# Fitting a helical minibinder to an NlpC/P60 domain

An arginine stood at one end of the target site, on an NlpC/P60 domain-containing protein, and offered its positive charge to a 65-residue minibinder. Beyond it lay loops with both polar and greasy side chains. All structures and binding effects here were computed rather than measured, and may be mistaken.

Target sequence: MSWNKQVAISYLRTHALGRSHSECARFTRLAILAGGVDIGSPNSHYAKDYGANLIRAGFSEVPPGSMLLPGDVAVIQPYPGGNGIGHMTMYDGMTWISDFVQSGMYPGPGYRRLHPSFKIYRMN

Starting binder: MTEEEKVIKKAKRVIKRFIKNVKKDFKKAKSGLSFKLSFRYNVLVLGANLGELYEDVEEIVKKKQ

Here is the predicted structure of the unmutated complex.
């Protein structure tokens, strides 16, 4: 099973906003859809719950410590004291993009400080 | 290296990377629209990295209080 990673990345690069608008899951899902895969959404609509959707659609978990590849999707759990939503974002080969361009995988200072757990998903 | 020196070094790296990528994209652009889109991306990357740098400065200021 394969998909068009370059189209998905282009979608995010062209639609990303100048700052977070709390739309990470929607933008990432729409990028994957532009690449040809409909992952749907979990009942919660929370980013933290998208792992199952990715698996059902044909993504696989990437072993911890593996080299990142363009098109990889991170699902990051919420940190204590945050809003409980978590985060979802795609690697474009240079940085991570969701509804905004990120400086690294963790999208903000709470995530960068507390390093909540995450999983990386990939579809060839 | 002092915390201030680390901030300056990071700022230089972020700006140098931005300039390098803009030059590369200008040489590769096939149309004005193509360059506009790649430039927008580079600006957003710069903004993300400067935002993180701003957080680094805030932490330095908090430690000195």
């Amino acid at each position: 099973m394969s998909w068009n990673k370059q189209v998905a990345i282009s979608y995010l690069r062209t639609h990303a906003l100048g700052r977070s608008h709390s739309e990470c899951a929607r933008f990432t899902r729409l990028a994957i859809l532009a690449g040809g895969v409909d992952i749907g959404s979990p009942n919660s609509h929370y980013a933290k719950d998208y792992g199952a959707n990715l698996i059902r659609a044909g993504f696989s978990e990437v072993p911890p410590g593996s080299m990142l590849l363009p098109g990889d999707v991170a699902v990051i759990q919420p940190y204590p004291g945050g809003n409980g939503i978590g985060h979802m974002t795609m690697y474009d080969g240079m940085t991570w993009i969701s509804d905004f361009v990120q400086s690294g995988m963790y999208p903000g200072p709470g995530y960068r400080r507390l390093h909540p757990s995450f999983k990386i998903y990939r579809m060839n | 290296m002092t915390e201030e020196e680390k901030v300056i070094k990071k700022a230089k790296r972020v700006i140098k990377r931005f300039i390098k990528n803009v030059k590369k994209d200008f040489k590769k652009a096939k149309s004005g629209l193509s360059f506009k889109l790649s430039f927008r991306y580079n600006v957003l990357v710069l903004g993300a990295n400067l935002g993180e740098l701003y957080e680094d400065v805030e932490e330095i200021v908090k430690k000195k209080q």

The binder's second helix lay across the site, with R40 and Y41 near target R13, then L44, V45 and A48 against target V101, and finally E52 and E55 beside that arginine, target R112. Each trial was built on the best design so far and compared with it.

## Trial 1: R40Y+Y41F+V45L

Binder R40 had hydrogen-bonded to the target backbone at R13, T14 and A16. Y41 had touched target R13 and M94 and hydrogen-bonded to D92, while V45 met V101. Against the target, the combination made for a much worse predicted binder. No reliable pose emerged, and the mutations' effects could not be separated.

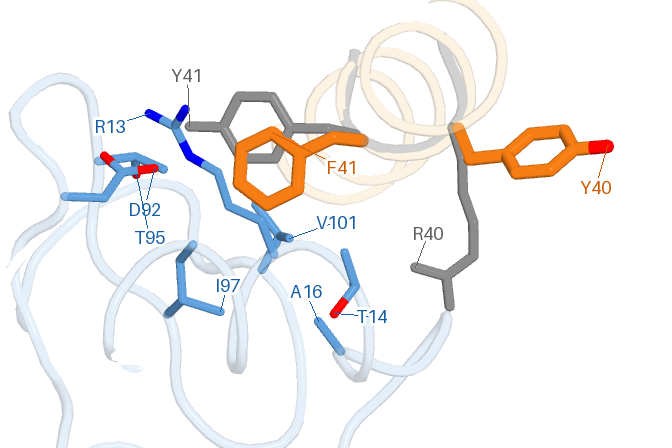
Y41F+R40Y overlaid on the earlier pose near target R13, A16 and D92, with old side chains gray, new ones orange and target residues blue. Dashes in these pictures mark polar contacts in a single prediction; the text counts only contacts that most of the models share.

## Trial 2: E55L

Binder E55 had rested on target P109 and formed a salt bridge with R112. Introduced into the binder, E55L gave a predicted affinity that was badly compromised. Its placement became uncertain. Leucine could plausibly cover a proline but cannot pair with arginine, suggesting that the charge mattered.

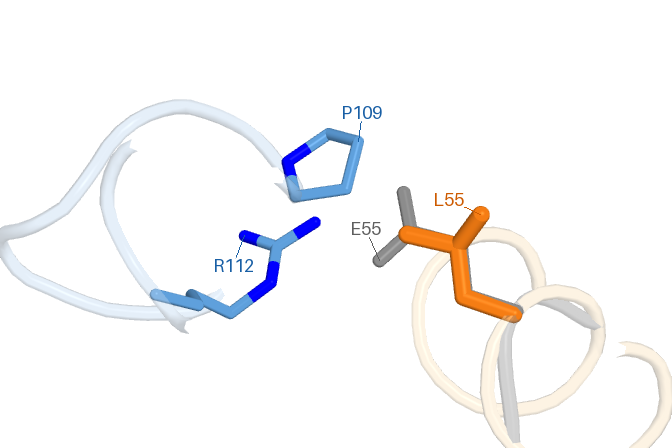
E55L overlaid on the earlier pose beside target P109 and R112.

## Trial 3: E52M

Binder E52 had lain against target S103 and R112, hydrogen-bonding to the serine and salt-bridging to the arginine. Predicted binding with E52M worsened sharply, with no dependable pose. Methionine has similar reach but no carboxylate, so the lost polar interactions were the likely cause.

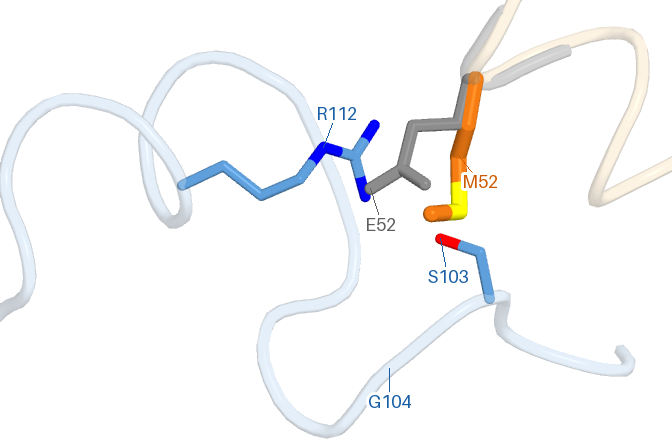
E52M overlaid on the earlier pose near target S103 and R112.

## Trial 4: R40E+A48R+E55K

Binder R40 had bonded to the target backbone, A48 had nestled against target V101, Q102 and S103, and E55 had paired with R112. These mutations made for a far worse modelled binder, which could not be placed reliably. Any could have contributed: glutamate cannot donate arginine's hydrogen bonds, R48 might crowd the loop, and K55 might repel R112.

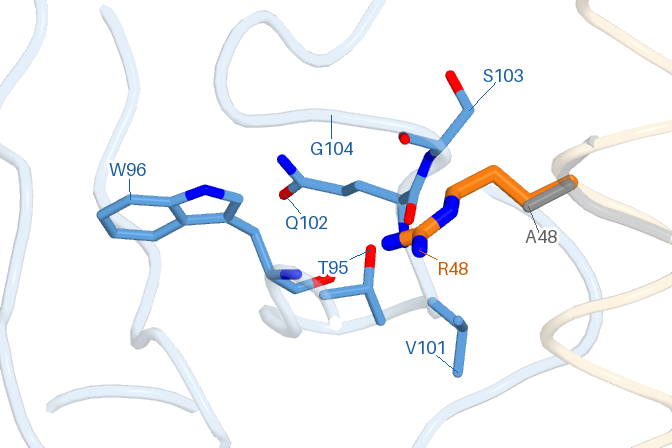
A48R overlaid on the earlier pose near target V101, Q102 and S103.

## Trial 5: L37E+Y41E+L44W

Binder L37 had no consistent partner, Y41 had met target R13, D92 and M94, and L44 had touched A16 and V101. The mutations left predicted affinity severely compromised and the pose unresolved. Removing the ring at 41 or forcing a bulky one into 44 might each have disrupted the fit.

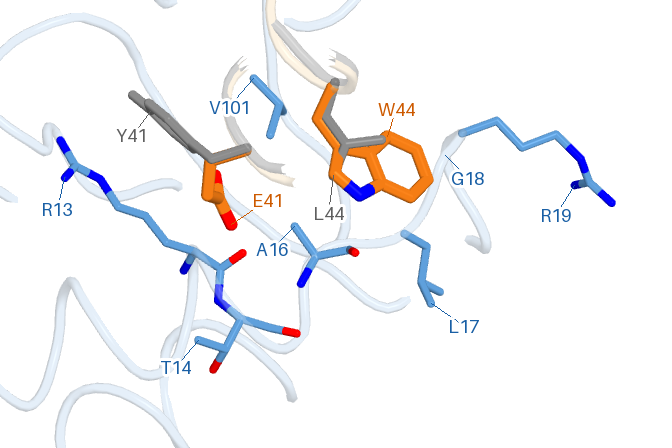
Y41E+L44W overlaid on the earlier pose near target R13, A16 and V101.

## Trial 6: L44M+N49H+E52W

Binder L44 had contacted target A16 and V101, N49 had grazed S103, and E52 had engaged S103 and R112. Computed binding worsened greatly, and no credible pose remained. Losing E52's carboxylate may have been enough, as trial 3 suggested, so little could be learned about the other mutations.

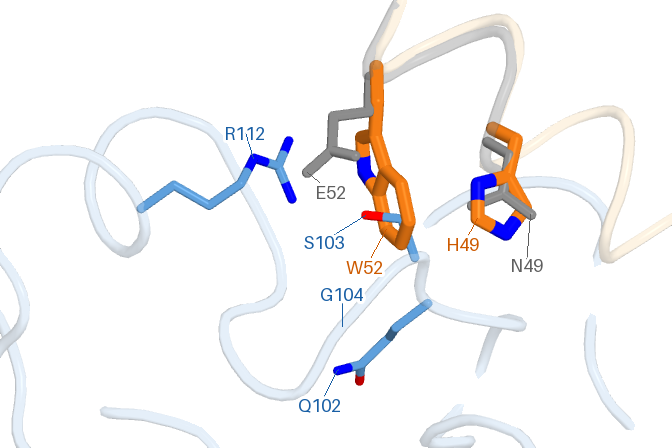
E52W+N49H overlaid on the earlier pose near target Q102, S103 and R112.

## Trial 7: L37D+Y41H+A48S

Binder L37 had lacked a lasting contact, Y41 had reached target R13, D92 and M94, and A48 had sat against V101, Q102 and S103. Together, the mutations made for a worse predicted binder.

D37 brushed target T14. H41 hydrogen-bonded to R13 and T95 and also touched I97 and V101, while S48 bonded to the V101 backbone and lay against S103. These contacts did not explain the decline, although burying polar groups can cost more in lost hydration than new bonds repay.

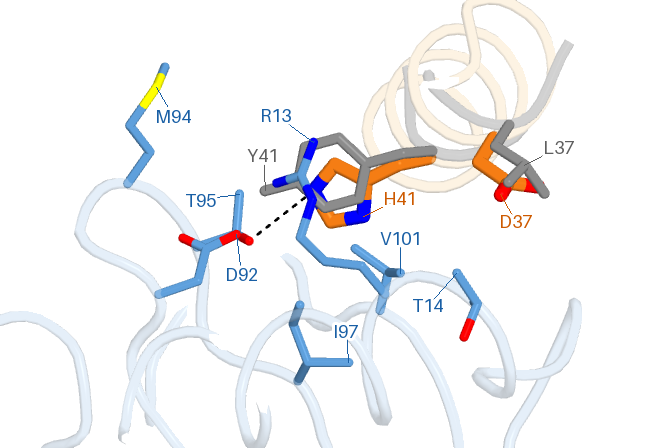
Y41H+L37D near target R13, T14, T95, I97 and V101.

## Trial 8: R40Q+E52K+E55W

Binder R40 had held the target backbone, while E52 and E55 had shared target R112. With these mutations, expected affinity was heavily compromised and docking was uncertain. Both acids were gone and a lysine had been added near the arginine, a likely mismatch, though R40Q could also have contributed.

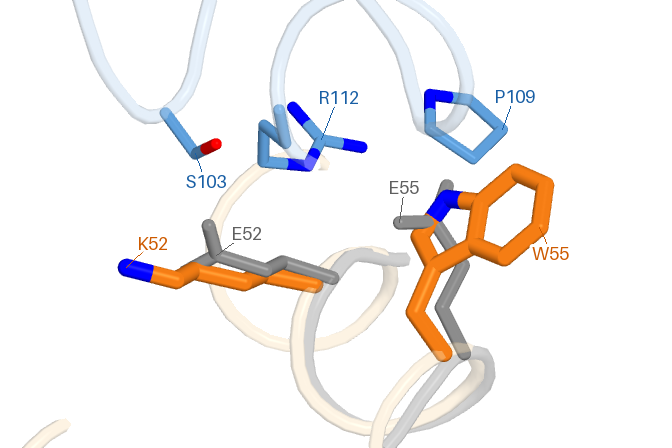
E52K+E55W overlaid on the earlier pose near target S103, P109 and R112.

## Trial 9: E52S

Binder E52 had linked target S103 and R112. Predicted binding with E52S worsened drastically, leaving no trustworthy pose. Serine can hydrogen-bond but is short and neutral. Taken with E52M, this suggested that neither polarity nor length sufficed alone.

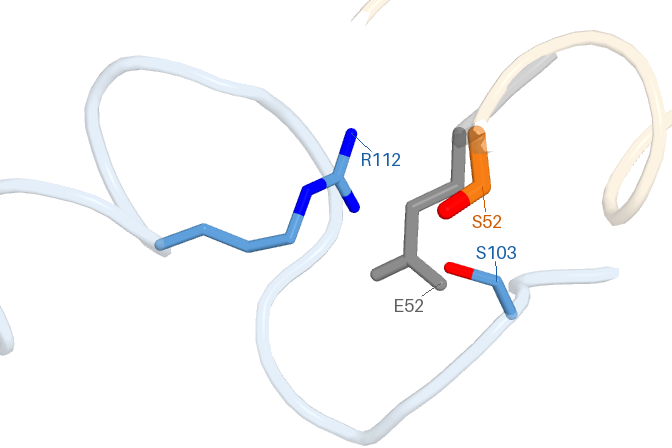
E52S overlaid on the earlier pose beside target S103 and R112.

## Trial 10: Y41F

Binder Y41 had leaned on target R13 and M94 and hydrogen-bonded to D92. Against the target, Y41F made for a better predicted binder, and it was carried forward.

F41 kept the R13 contact and met T95, I97 and V101 in place of D92 and M94. Binder R40 lost its bond to the R13 backbone but held on to A16. Without the hydroxyl, the ring probably settled more comfortably against the greasy I97 and V101. Histidine had reached the same residues, but with a more polar ring and other mutations alongside. Y41F had also been in trial 1, so that loss probably involved R40Y, V45L or both.

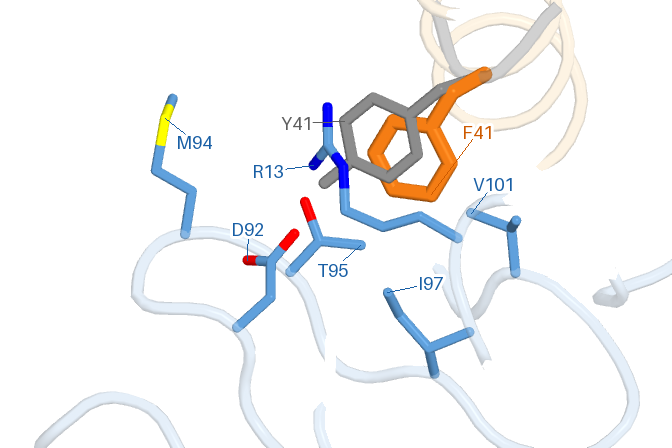
Y41F among target R13, D92, M94, T95, I97 and V101.

## Trial 11: R40D+F41Y+N49R

Binder R40 had bonded to the backbone of target A16, F41 had touched R13, T95, I97 and V101, and N49 had skimmed S103. These mutations gave a modelled affinity that was deeply compromised, without a settled pose. F41Y undid the previous gain, but the starting design had docked with tyrosine, so R40D or N49R probably added to the damage.

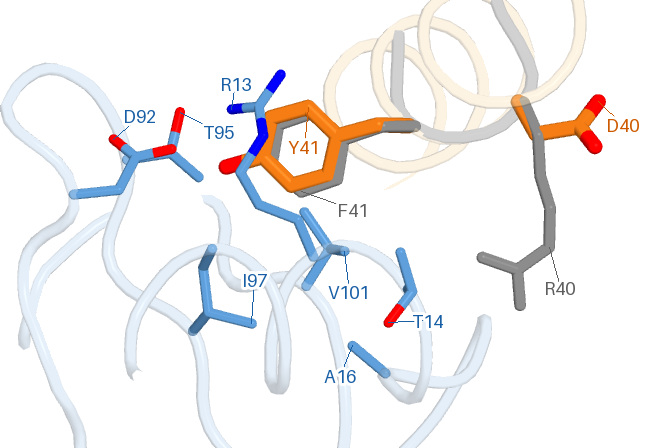
F41Y+R40D overlaid on the earlier pose near target R13, A16, D92 and I97.

## Trial 12: L33E+N42Q+V45Y

Neither binder L33 nor N42 had touched the target consistently, while V45 had contacted target V101. Predicted binding improved, and all three mutations joined F41 in the best design so far.

Y45 spread across target M94, T95 and V101. Q42 only brushed R13 and M94, and E33 had no regular partner. Elsewhere, binder N49 settled against S103 and F41 lost its T95 contact. The broad tyrosine ring plausibly covered surface that valine could not reach, although this trial did not isolate its contribution.

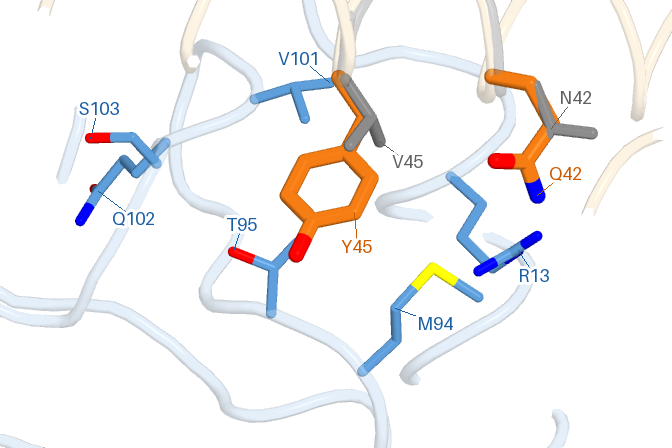
V45Y+N42Q near target R13, M94, T95 and V101.

## Trial 13: L44V+E52N+E55K

Binder L44 had touched target V101, E52 had hydrogen-bonded to S103 and lain against R112, and E55 had met P109 and paired with R112. The mutations made for a much worse computed binder with no reliable placement. Stripping the negative charge beside R112 was again a likely factor, leaving L44V's share unknown.

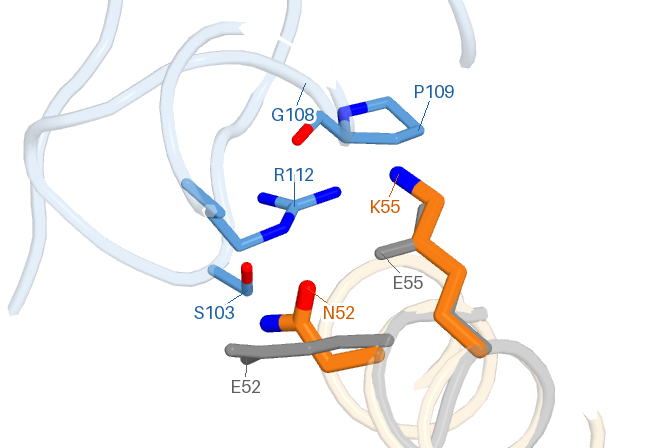
E52N+E55K overlaid on the earlier pose near target S103, P109 and R112.

## Trial 14: L44E

Binder L44 had rested on target V101. Introducing L44E left predicted affinity badly compromised and the pose in doubt. Glutamate probably put a charge against a hydrophobic side chain that could offer nothing to replace its surrounding water.

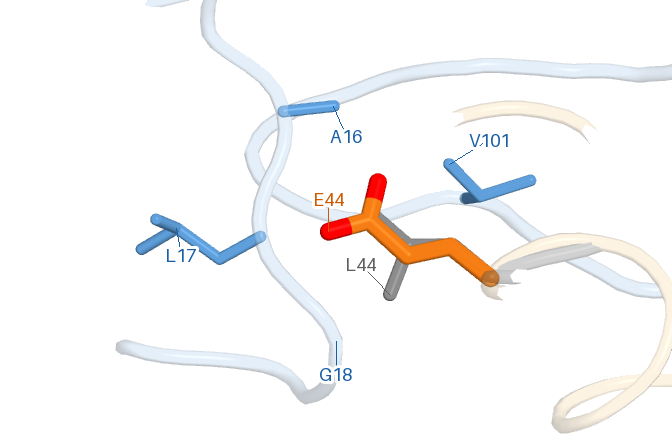
L44E overlaid on the earlier pose near target A16, L17 and V101.

## Trial 15: Y45L

Binder Y45 had covered target M94, T95 and V101. Expected binding with Y45L worsened steeply, and no convincing pose was found. This supported a role for the ring in trial 12. Size alone was not the explanation, since the smaller valine had allowed docking; leucine's shape may also have fitted poorly.

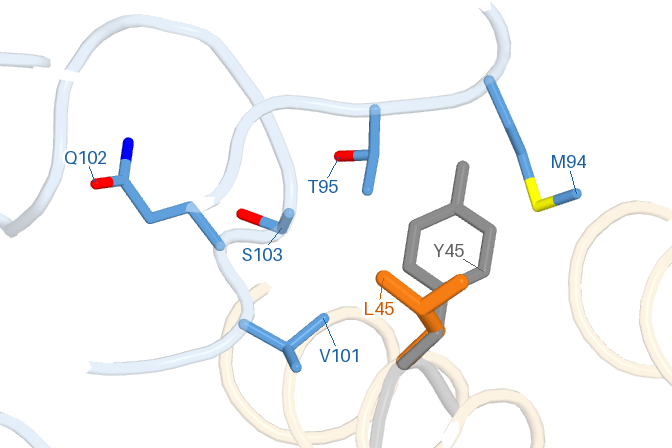
Y45L overlaid on the earlier pose near target M94, T95 and V101.

## Trial 16: E55Q

Binder E55 had touched target P109 and salt-bridged to R112. Against the target, E55Q made for a far worse predicted binder, with no secure pose. Glutamine keeps nearly the same shape and can still hydrogen-bond, making this the clearest indication that position 55 needed its charge.

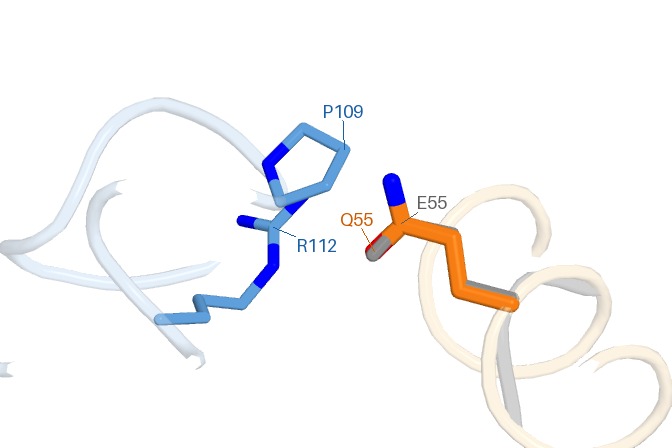
E55Q overlaid on the earlier pose beside target P109 and R112.

## The resulting design

The overall best came from trial 12 and carried L33E+Y41F+N42Q+V45Y. It was predicted to bind far better than the start, with a confidently modelled interface that also included binder N21, on the first helix, against target M94.

Final binder: MTEEEKVIKKAKRVIKRFIKNVKKDFKKAKSGESFKLSFRFQVLYLGANLGELYEDVEEIVKKKQ

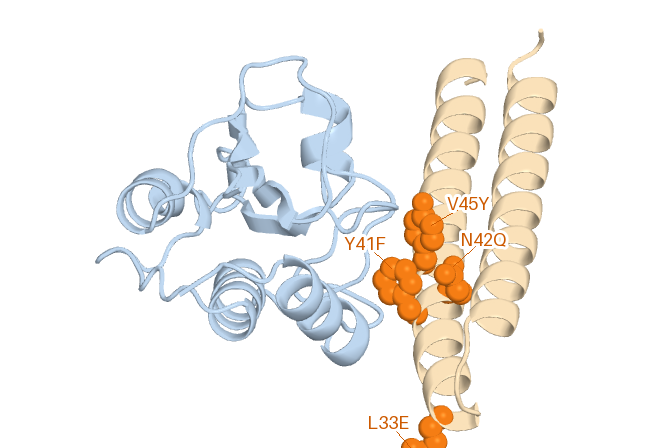
The whole final complex, with the target pale blue, the binder pale orange and side chains that differ from the start as orange spheres.

## What this target wants from a binder

The predictions favored glutamates at binder positions 52 and 55, the first hydrogen-bonding to target S103 and the second pairing with R112. Around target V101, they favored a nonpolar ring at 41 reaching R13 and I97, leucine at 44, and tyrosine at 45 extending over M94 and T95.

Binder R40, bonded to the target's A16 backbone, and the small A48, beside Q102 and S103, looked worth keeping, though neither was changed alone. The clearest things to avoid, by these predictions, were neutralizing either glutamate, putting an acid at 44, and replacing the ring at 45 with leucine.